# A nanobody on a greasy helical patch with a charged edge

## The surface being covered

What does the binder sit on? It covers a mostly helical face of the target, where oily side chains form a patch bordered by polar and positively charged residues. The target is a bacterial DUF6922 domain-containing protein, and the binder is a nanobody, a single antibody domain that reaches its partner mainly through three loops.

Target sequence: MSNNNEILQQLSKHLFWDVDISEVDVEKHVRFIVERVVTRGNLNDFKLLLKTYTKKMIAQNVVKIRSLDKKTINFLSIYFDIDKKDFRCYS

Starting binder sequence: EVQLVESGGGQVETGGSLRLSCQASGSITDFLLLAWFRQRPGKEREFVATIDTDDNETTYGSSVKGRFTISRDNAKSTVYLQMNSLKPEDTAVYYCYAAAFIDQSWGQGTQVTVSS

Co-folded model of the target and the binder:
Amino acid sequence: MSNNNEILQQLSKHLFWDVDISEVDVEKHVRFIVERVVTRGNLNDFKLLLKTYTKKMIAQNVVKIRSLDKKTINFLSIYFDIDKKDFRCYS
Amino acid sequence: EVQLVESGGGQVETGGSLRLSCQASGSITDFLLLAWFRQRPGKEREFVATIDTDDNETTYGSSVKGRFTISRDNAKSTVYLQMNSLKPEDTAVYYCYAAAFIDQSWGQGTQVTVSS
């Protein structure tokens, strides 16, 4: 049991309903974990993300998400200081 | 539903100071992000300052850095913006903003007018 998998045990279980959680690697699957938390997670899940990854790493991944609602884009834009037009899904 | 009410706006001469307050109807410890925005005449709403409540990091817009300070008092559920060395270009409606992740609230705004 490694410390890099601690987040997976603390995150909301519904985020990984469709995968074998034992196959998820915190260092290799950053984009997957970030996307699930940002699109389907709650405040506590997002705080766990912040404890696990740097703000820079999270920001680099959220701009690549294919579909985000407007409220989520607005929050992420403000929190990470990202121009809304830099999001892949912005329109 | 959390309500945000700004106060402390008004008219002040160039070089003066004002302190804005934003009172929340609930605990501000429930928010991840607290911020001030402003809308200058004829312009879109723009970022002024933030506090990240997770690590207490503050961020400022380039035009206000060194002159404005954002702070909070958790016991009073209040967010502050201390504005020093005010310039006519700081004339705007100032808005308080709070977000608990995707749940976001805006205040009604308070007018700040800086005269020559």

Numbering runs sequentially along each chain and does not follow an antibody scheme. Structures and outcomes alike are computed from modelled interfaces; nothing here has been measured.

How does the starting design engage this face? In the model, the binder's Leu32 and Leu33 (first loop) and Phe101 (third loop) lie over the oily patch, which includes target Leu43, Phe46, Phe75, Ile78 and Tyr79. In the second loop, the binder's Asp52, Asp55 and Glu57 form salt bridges with target Lys55. The third loop's Gln104 hydrogen-bonds to target Asn74 and, through its side chain, to the backbone of target Lys71.

Each trial modifies the best design so far, called the parent. An edit is carried forward only if the result is predicted to be better.

## The oily patch and its polar borders

Trial 1. Is Phe101Ile, in the third loop, a neutral change as far as binding goes?

Result: No, it's predicted to be detrimental, and the parent stays. Phe101 touches target Val38, Asn42, Leu43, Phe46 and Phe75; Ile101 keeps only Phe46 and Phe75. The likely reason is size: isoleucine is smaller and lacks the aromatic ring, so it covers less of the patch.

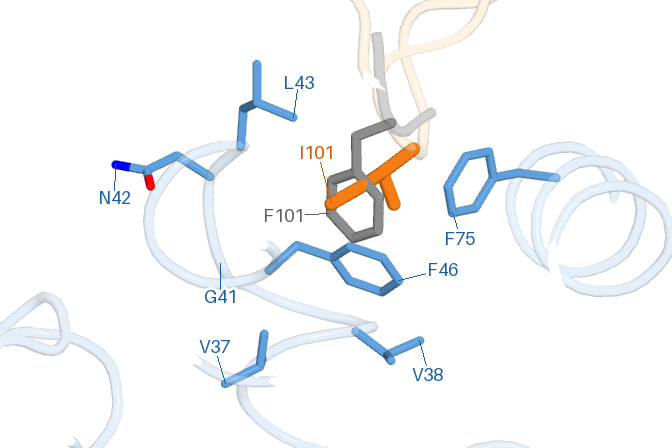
Phe101Ile near target Leu43, Phe46 and Phe75, with the old side chain gray, the new one orange and the target's residues blue. Only one of the repeated predictions is pictured each time, with dashes for its possible hydrogen bonds; the text goes by what most predictions agree on, which may be fewer bonds.

Trial 2. Characterise the effect of Thr50Ile, in the second loop, on binding to the target.

Result: Neutral: predicted binding is about the same, and the parent stays. Either side chain only grazes target Ile78. The added oily surface finds little to press against, which probably explains the tie. Elsewhere, the binder's Leu32 loses its contact with target Leu43.

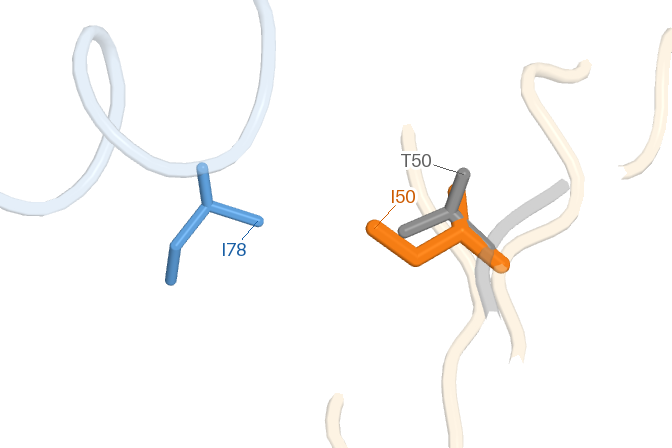
Thr50Ile beside target Ile78.

Trial 3. I was wondering whether you might tell me if the Glu57Trp and Gln104Asn change, spanning the second and third loops, makes this binder a weaker binder of the target.

Result: Yes, a much weaker binder by prediction; the parent stays. Glu57 pairs with target Lys55, while Gln104 bonds to target Asn74 and the Lys71 backbone and touches Phe75. Neither new side chain is placed reliably, so their contacts can't be read. Tryptophan has no charge to offer Lys55, a plausible part of the loss, but the two edits can't be separated.

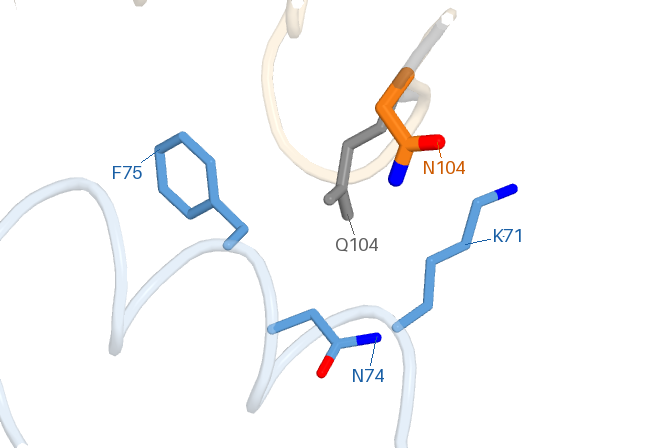
Gln104Asn near target Lys71, Asn74 and Phe75.

## The first and second loops

Trial 4. Is the variant with Leu33Val, in the first loop, and Thr53Val, in the second, worth pursuing for binding?

Result: Yes, it is predicted to bind better, and both edits are carried forward. The contacts don't explain why. Leu33 touches target Phe75, Ile78 and Tyr79, whereas Val33 keeps only Tyr79. Residue 53 has no lasting contact with the target before or after. Leu32 also loses target Leu50, and Asp55 loses its salt bridge with Lys55. Which edit helps remains open.

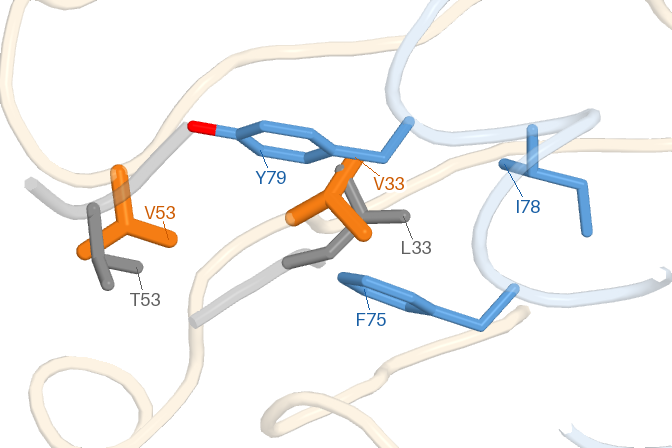
Leu33Val and Thr53Val near target Phe75, Ile78 and Tyr79.

Trial 5. Rate Asp52Asn, in the second loop, as a modification to the binder's binding.

Result: Beneficial, most likely, on the computed ranking; the edit is carried forward. Asp52 has a salt bridge with target Lys55 and a hydrogen bond to Tyr79. Asn52 gives up the charge, but its side chain hydrogen-bonds to the Tyr79 backbone and rests against that residue. The binder's Asp54 now pairs with Lys55, so a charge at position 52 may be dispensable. The gain comes despite Gln104 losing its contacts with target Asn74 and Phe75.

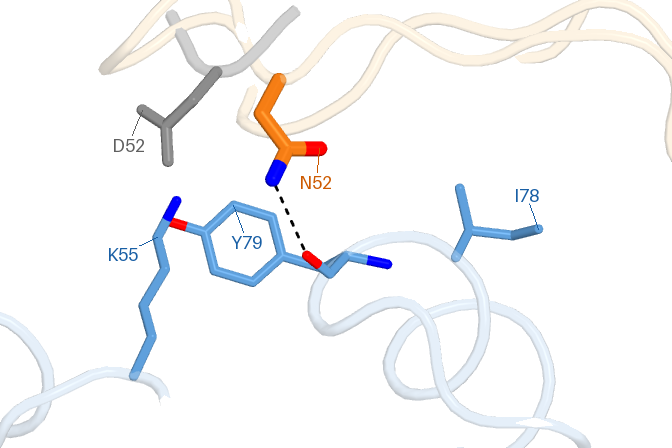
Asp52Asn near target Lys55, Ile78 and Tyr79.

Trial 6. For binding to the target, is the Leu32Ile variant, in the first loop, an upgrade or a downgrade?

Result: A downgrade, by prediction, so the parent stays. The listed contacts don't show why: both side chains touch target Leu43, Phe46, Phe75 and Tyr79, and Glu57 even gains a salt bridge with Lys55. Leucine and isoleucine are equally oily and the same size, so oiliness alone does not seem to be enough here.

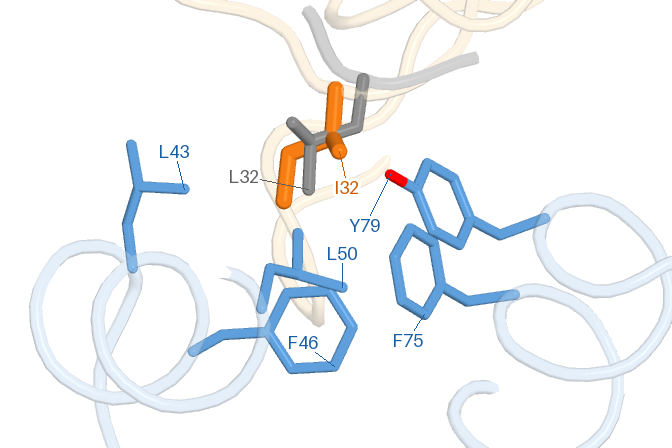
Leu32Ile among target Leu43, Phe46, Phe75 and Tyr79.

## Where the first and third loops meet the patch

Trial 7. Is the pair Leu32Met and Phe101Leu a neutral change as far as binding goes?

Result: No, it's predicted to be detrimental; the parent stays. Met32 keeps all of Leu32's contacts, with target Leu43, Phe46, Phe75 and Tyr79. Leu101 holds Phe46 and Phe75 but loses Val38, Asn42 and Leu43. The smaller, non-aromatic side chain at 101 is a reasonable suspect, though the pair alone can't settle it.

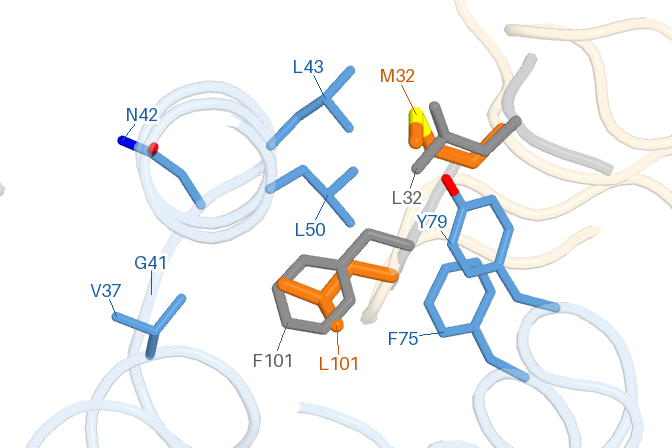
Phe101Leu and Leu32Met near target Leu43, Phe75 and Tyr79.

Trial 8. Characterise the effect of Asn52Asp, in the second loop, with Ile102Leu, in the third, on binding to the target.

Result: Neutral: predicted binding is about level, and the parent stays. Asp52 regains its salt bridge with target Lys55 and its hydrogen bond to Tyr79, while Asp54 loses its own pairing with Lys55. Ile102 merely skims target Gly41 and Lys71; Leu102 rests against Thr72, and its backbone hydrogen-bonds to Lys71. One charge pair seems to replace another, although either edit could be masking the other's effect.

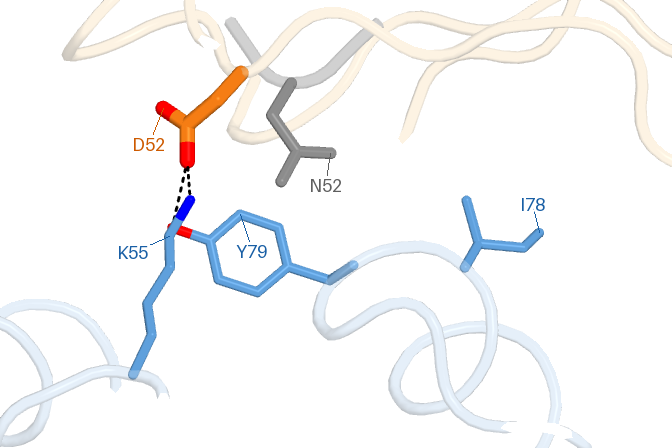
Asn52Asp near target Lys55, Ile78 and Tyr79.

Trial 9. I was wondering whether you might tell me if the Leu32Ile and Phe101Thr change makes this binder a weaker binder of the target.

Result: Yes, and by a wide margin in the predictions; the parent stays. Ile32 keeps Leu32's contacts. Thr101 hydrogen-bonds through its side chain to the backbone of target Gly41 and still touches Phe46 and Phe75, but loses Val38, Asn42 and Leu43. A small, polar threonine probably suits this oily spot poorly. Leu32Ile is already unfavourable alone, so the shares stay unclear.

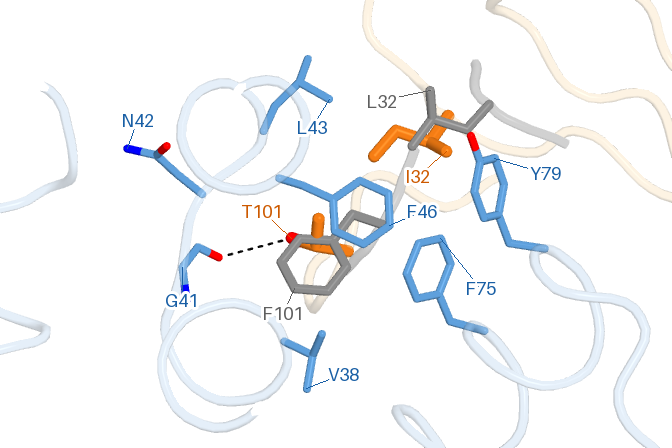
Phe101Thr and Leu32Ile near target Gly41, Leu43, Phe46 and Phe75.

## The polar rim beside the third loop

Trial 10. Is the Tyr97Asn and Ile102Val variant, both edits in the third loop, worth pursuing for binding?

Result: No, it is predicted to bind far worse, and the parent stays. Tyr97 hydrogen-bonds to target Asn74; Asn97 does little more than brush Ile78. Val102 gains contact with target Lys71 and Thr72. In the second loop, Asn52 and Asp54 lose their hydrogen bonds to Tyr79, and Asp54 its salt bridge with Lys55. Losing the large aromatic ring at 97 may matter, but the edits arrive together.

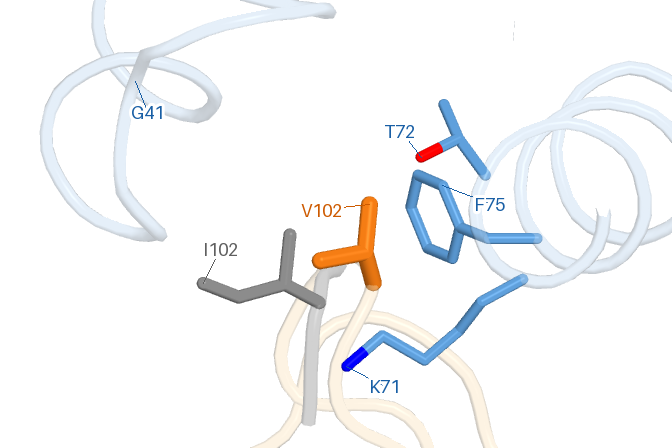
Ile102Val near target Gly41, Lys71, Thr72 and Phe75.

Trial 11. Rate the pair Leu32Phe, in the first loop, and Ala99Leu, in the third, as a modification to the binder's binding.

Result: Harmful, most likely, and severely so in the predictions; the parent stays. Leu32 fills the patch around target Leu43, Phe46, Phe75 and Tyr79, and Ala99 touches Phe75. Neither replacement has a trustworthy modelled position. Both are larger, so crowding is a possible cause, with no way to divide the blame.

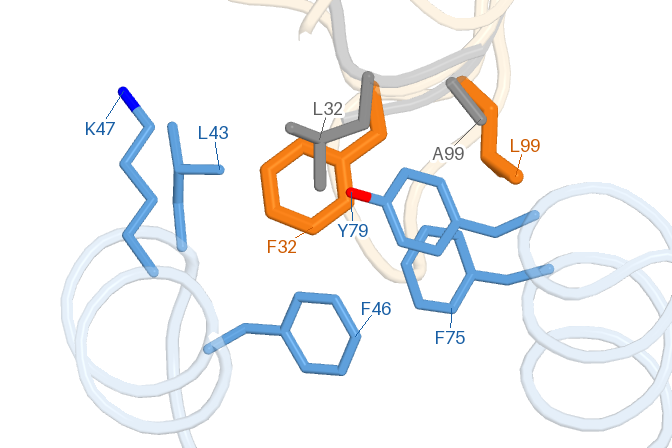
Leu32Phe and Ala99Leu near target Leu43, Phe46, Phe75 and Tyr79.

## Single edits over the patch

Trial 12. For binding to the target, is the Phe101Thr variant an upgrade or a downgrade?

Result: A downgrade, and a large one by prediction; the parent stays. Thr101 keeps target Phe46 and a side-chain hydrogen bond to the Gly41 backbone, but loses Val38, Asn42, Leu43 and Phe75. The new hydrogen bond apparently can't repay the lost oily, aromatic surface. Here the edit stands alone, so threonine at 101 is costly without any help from position 32.

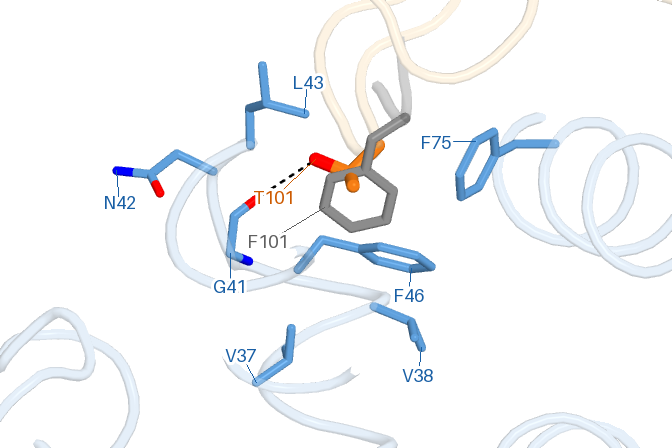
Phe101Thr near target Gly41, Leu43, Phe46 and Phe75.

Trial 13. Is Leu32Asp, in the first loop, a neutral change as far as binding goes?

Result: No, it's predicted to be strongly detrimental; the parent stays. Asp32 still touches target Phe75 and Tyr79 but loses Leu43 and Phe46. A negative charge is probably a poor match for such oily surroundings.

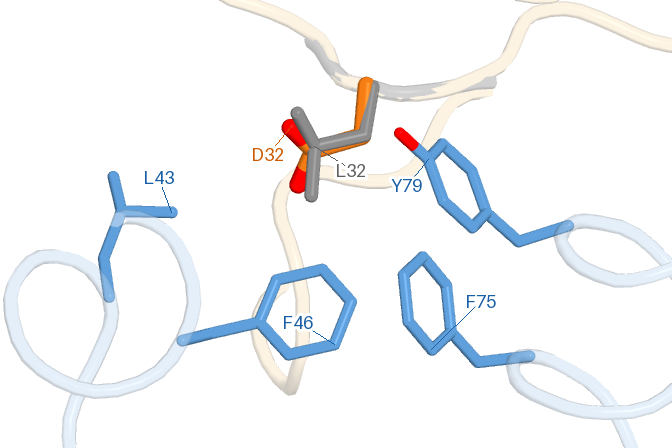
Leu32Asp near target Leu43, Phe46, Phe75 and Tyr79.

Trial 14. Characterise the effect of Val53Thr, in the second loop, on binding to the target.

Result: Neutral: predicted binding is about the same, and the parent stays. Neither side chain has a lasting target contact, which fits the tie. This hints that Leu33Val supplied most of trial 4's gain, although the parent has changed since then.

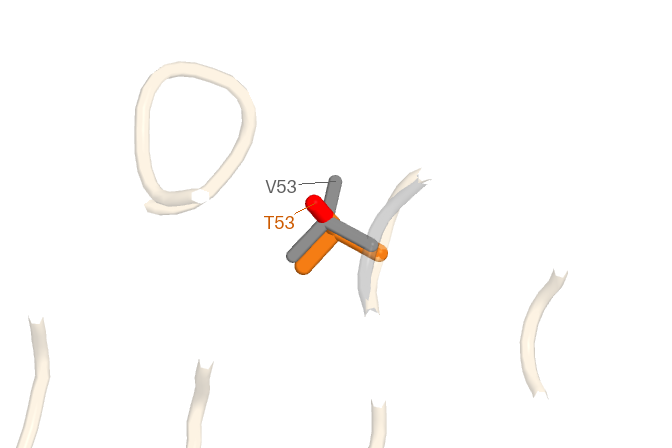
Val53Thr, with no target residue close enough to be drawn.

Trial 15. I was wondering whether you might tell me if the Phe101Leu change makes this binder a weaker binder of the target.

Result: Yes, a weaker binder by prediction; the parent stays. Leu101 keeps target Val38, Asn42, Phe46 and Phe75, losing only Leu43. Leucine is oily but smaller and not aromatic, which probably accounts for the loss. Alone, the edit is unfavourable, as it was alongside Leu32Met.

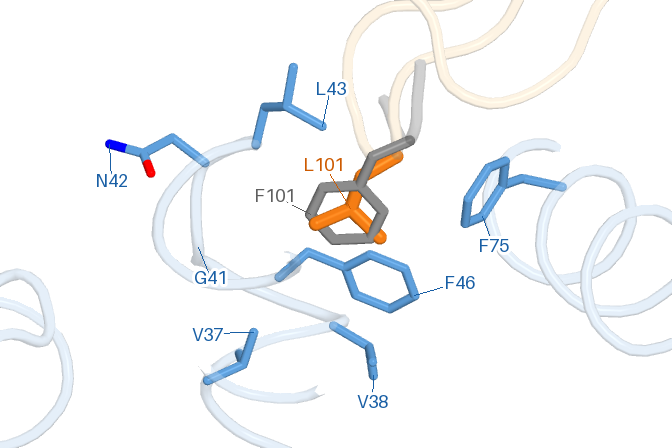
Phe101Leu near target Val38, Asn42, Leu43, Phe46 and Phe75.

## The rim and the second loop again

Trial 16. Is the Tyr97Phe and Gln104Lys variant, in the third loop, worth pursuing for binding?

Result: No, it is predicted to bind far worse, and the parent stays. Tyr97 hydrogen-bonds to target Asn74, and Gln104 rests against Lys71 while its side chain bonds to that residue's backbone. Neither new side chain is placed dependably. Lysine brings a positive charge towards the target's own Lys71, a likely source of repulsion, but Tyr97Phe may contribute too.

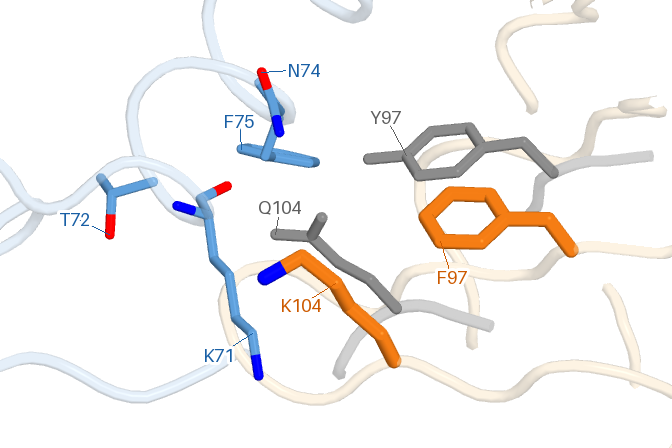
Gln104Lys and Tyr97Phe near target Lys71, Thr72, Asn74 and Phe75.

Trial 17. Rate Asp54Glu, in the second loop, as a modification to the binder's binding.

Result: Beneficial, most likely, on the computed ranking; the edit is carried forward. Glutamate keeps the negative charge on a longer side chain. Glu54 retains the hydrogen bond to target Tyr79 but not Asp54's salt bridge with Lys55. Asn52 loses its Tyr79 contacts and Asp55 its Lys55 pairing, while Val33 gains contact with Tyr79. On balance, these contacts don't explain the improvement.

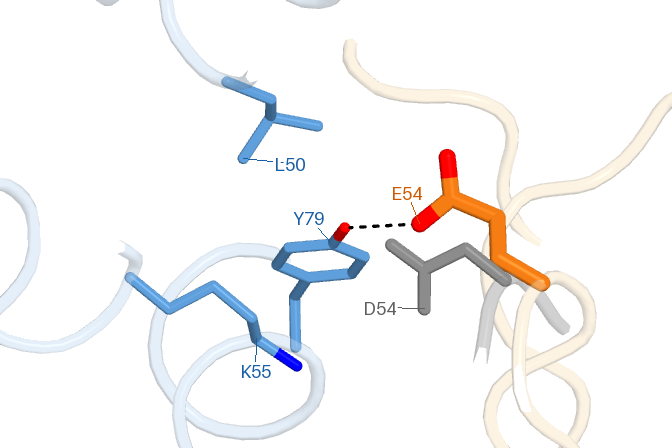
Asp54Glu near target Leu50, Lys55 and Tyr79.

## The finished design

Which design comes out best? It is the one from trial 17, carrying Leu33Val, Asp52Asn, Thr53Val and Asp54Glu, and it is predicted to be far better than the start.

Final binder sequence: EVQLVESGGGQVETGGSLRLSCQASGSITDFLVLAWFRQRPGKEREFVATINVEDNETTYGSSVKGRFTISRDNAKSTVYLQMNSLKPEDTAVYYCYAAAFIDQSWGQGTQVTVSS

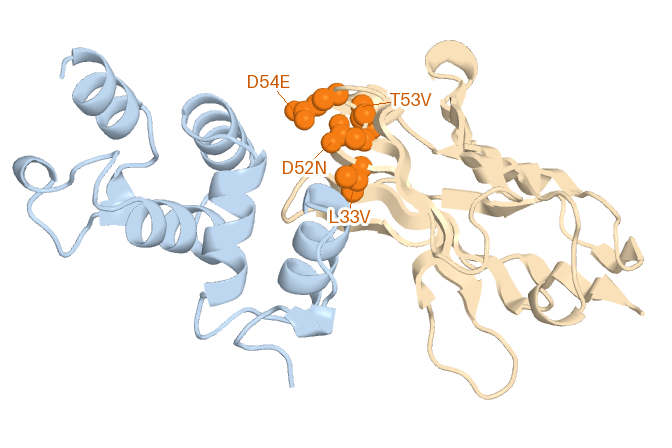
The whole final complex, with the target pale blue, the binder pale orange and the side chains that differ from the start shown as orange spheres.

## What this target wants from a binder

Which positions carry the interface? The predictions favor keeping Leu32 and Phe101 over the oily patch. At 101, a large aromatic side chain is preferred: isoleucine and leucine each lose ground alone, and threonine loses much more. At 32, leucine is preferred: isoleucine is worse and aspartate far worse, while methionine and phenylalanine were tried only within unfavourable pairs.

What suits the second loop? Asparagine at 52 and glutamate at 54 are favored, though returning aspartate to 52 alongside Ile102Leu made no clear difference. Position 50 tolerates threonine or isoleucine, and 53 threonine or valine. Valine at 33 looks helpful, but it arrived with Thr53Val.

What about the rim? Keeping Tyr97, Gln104, Glu57 and Ala99 is the cautious choice, since every edit there sat in a much weaker pair. Position 102 remains unresolved.

What should be avoided? Chiefly a charge at 32 and a small polar side chain at 101. Counting contacts is also a poor guide, because some predicted gains came with fewer of them.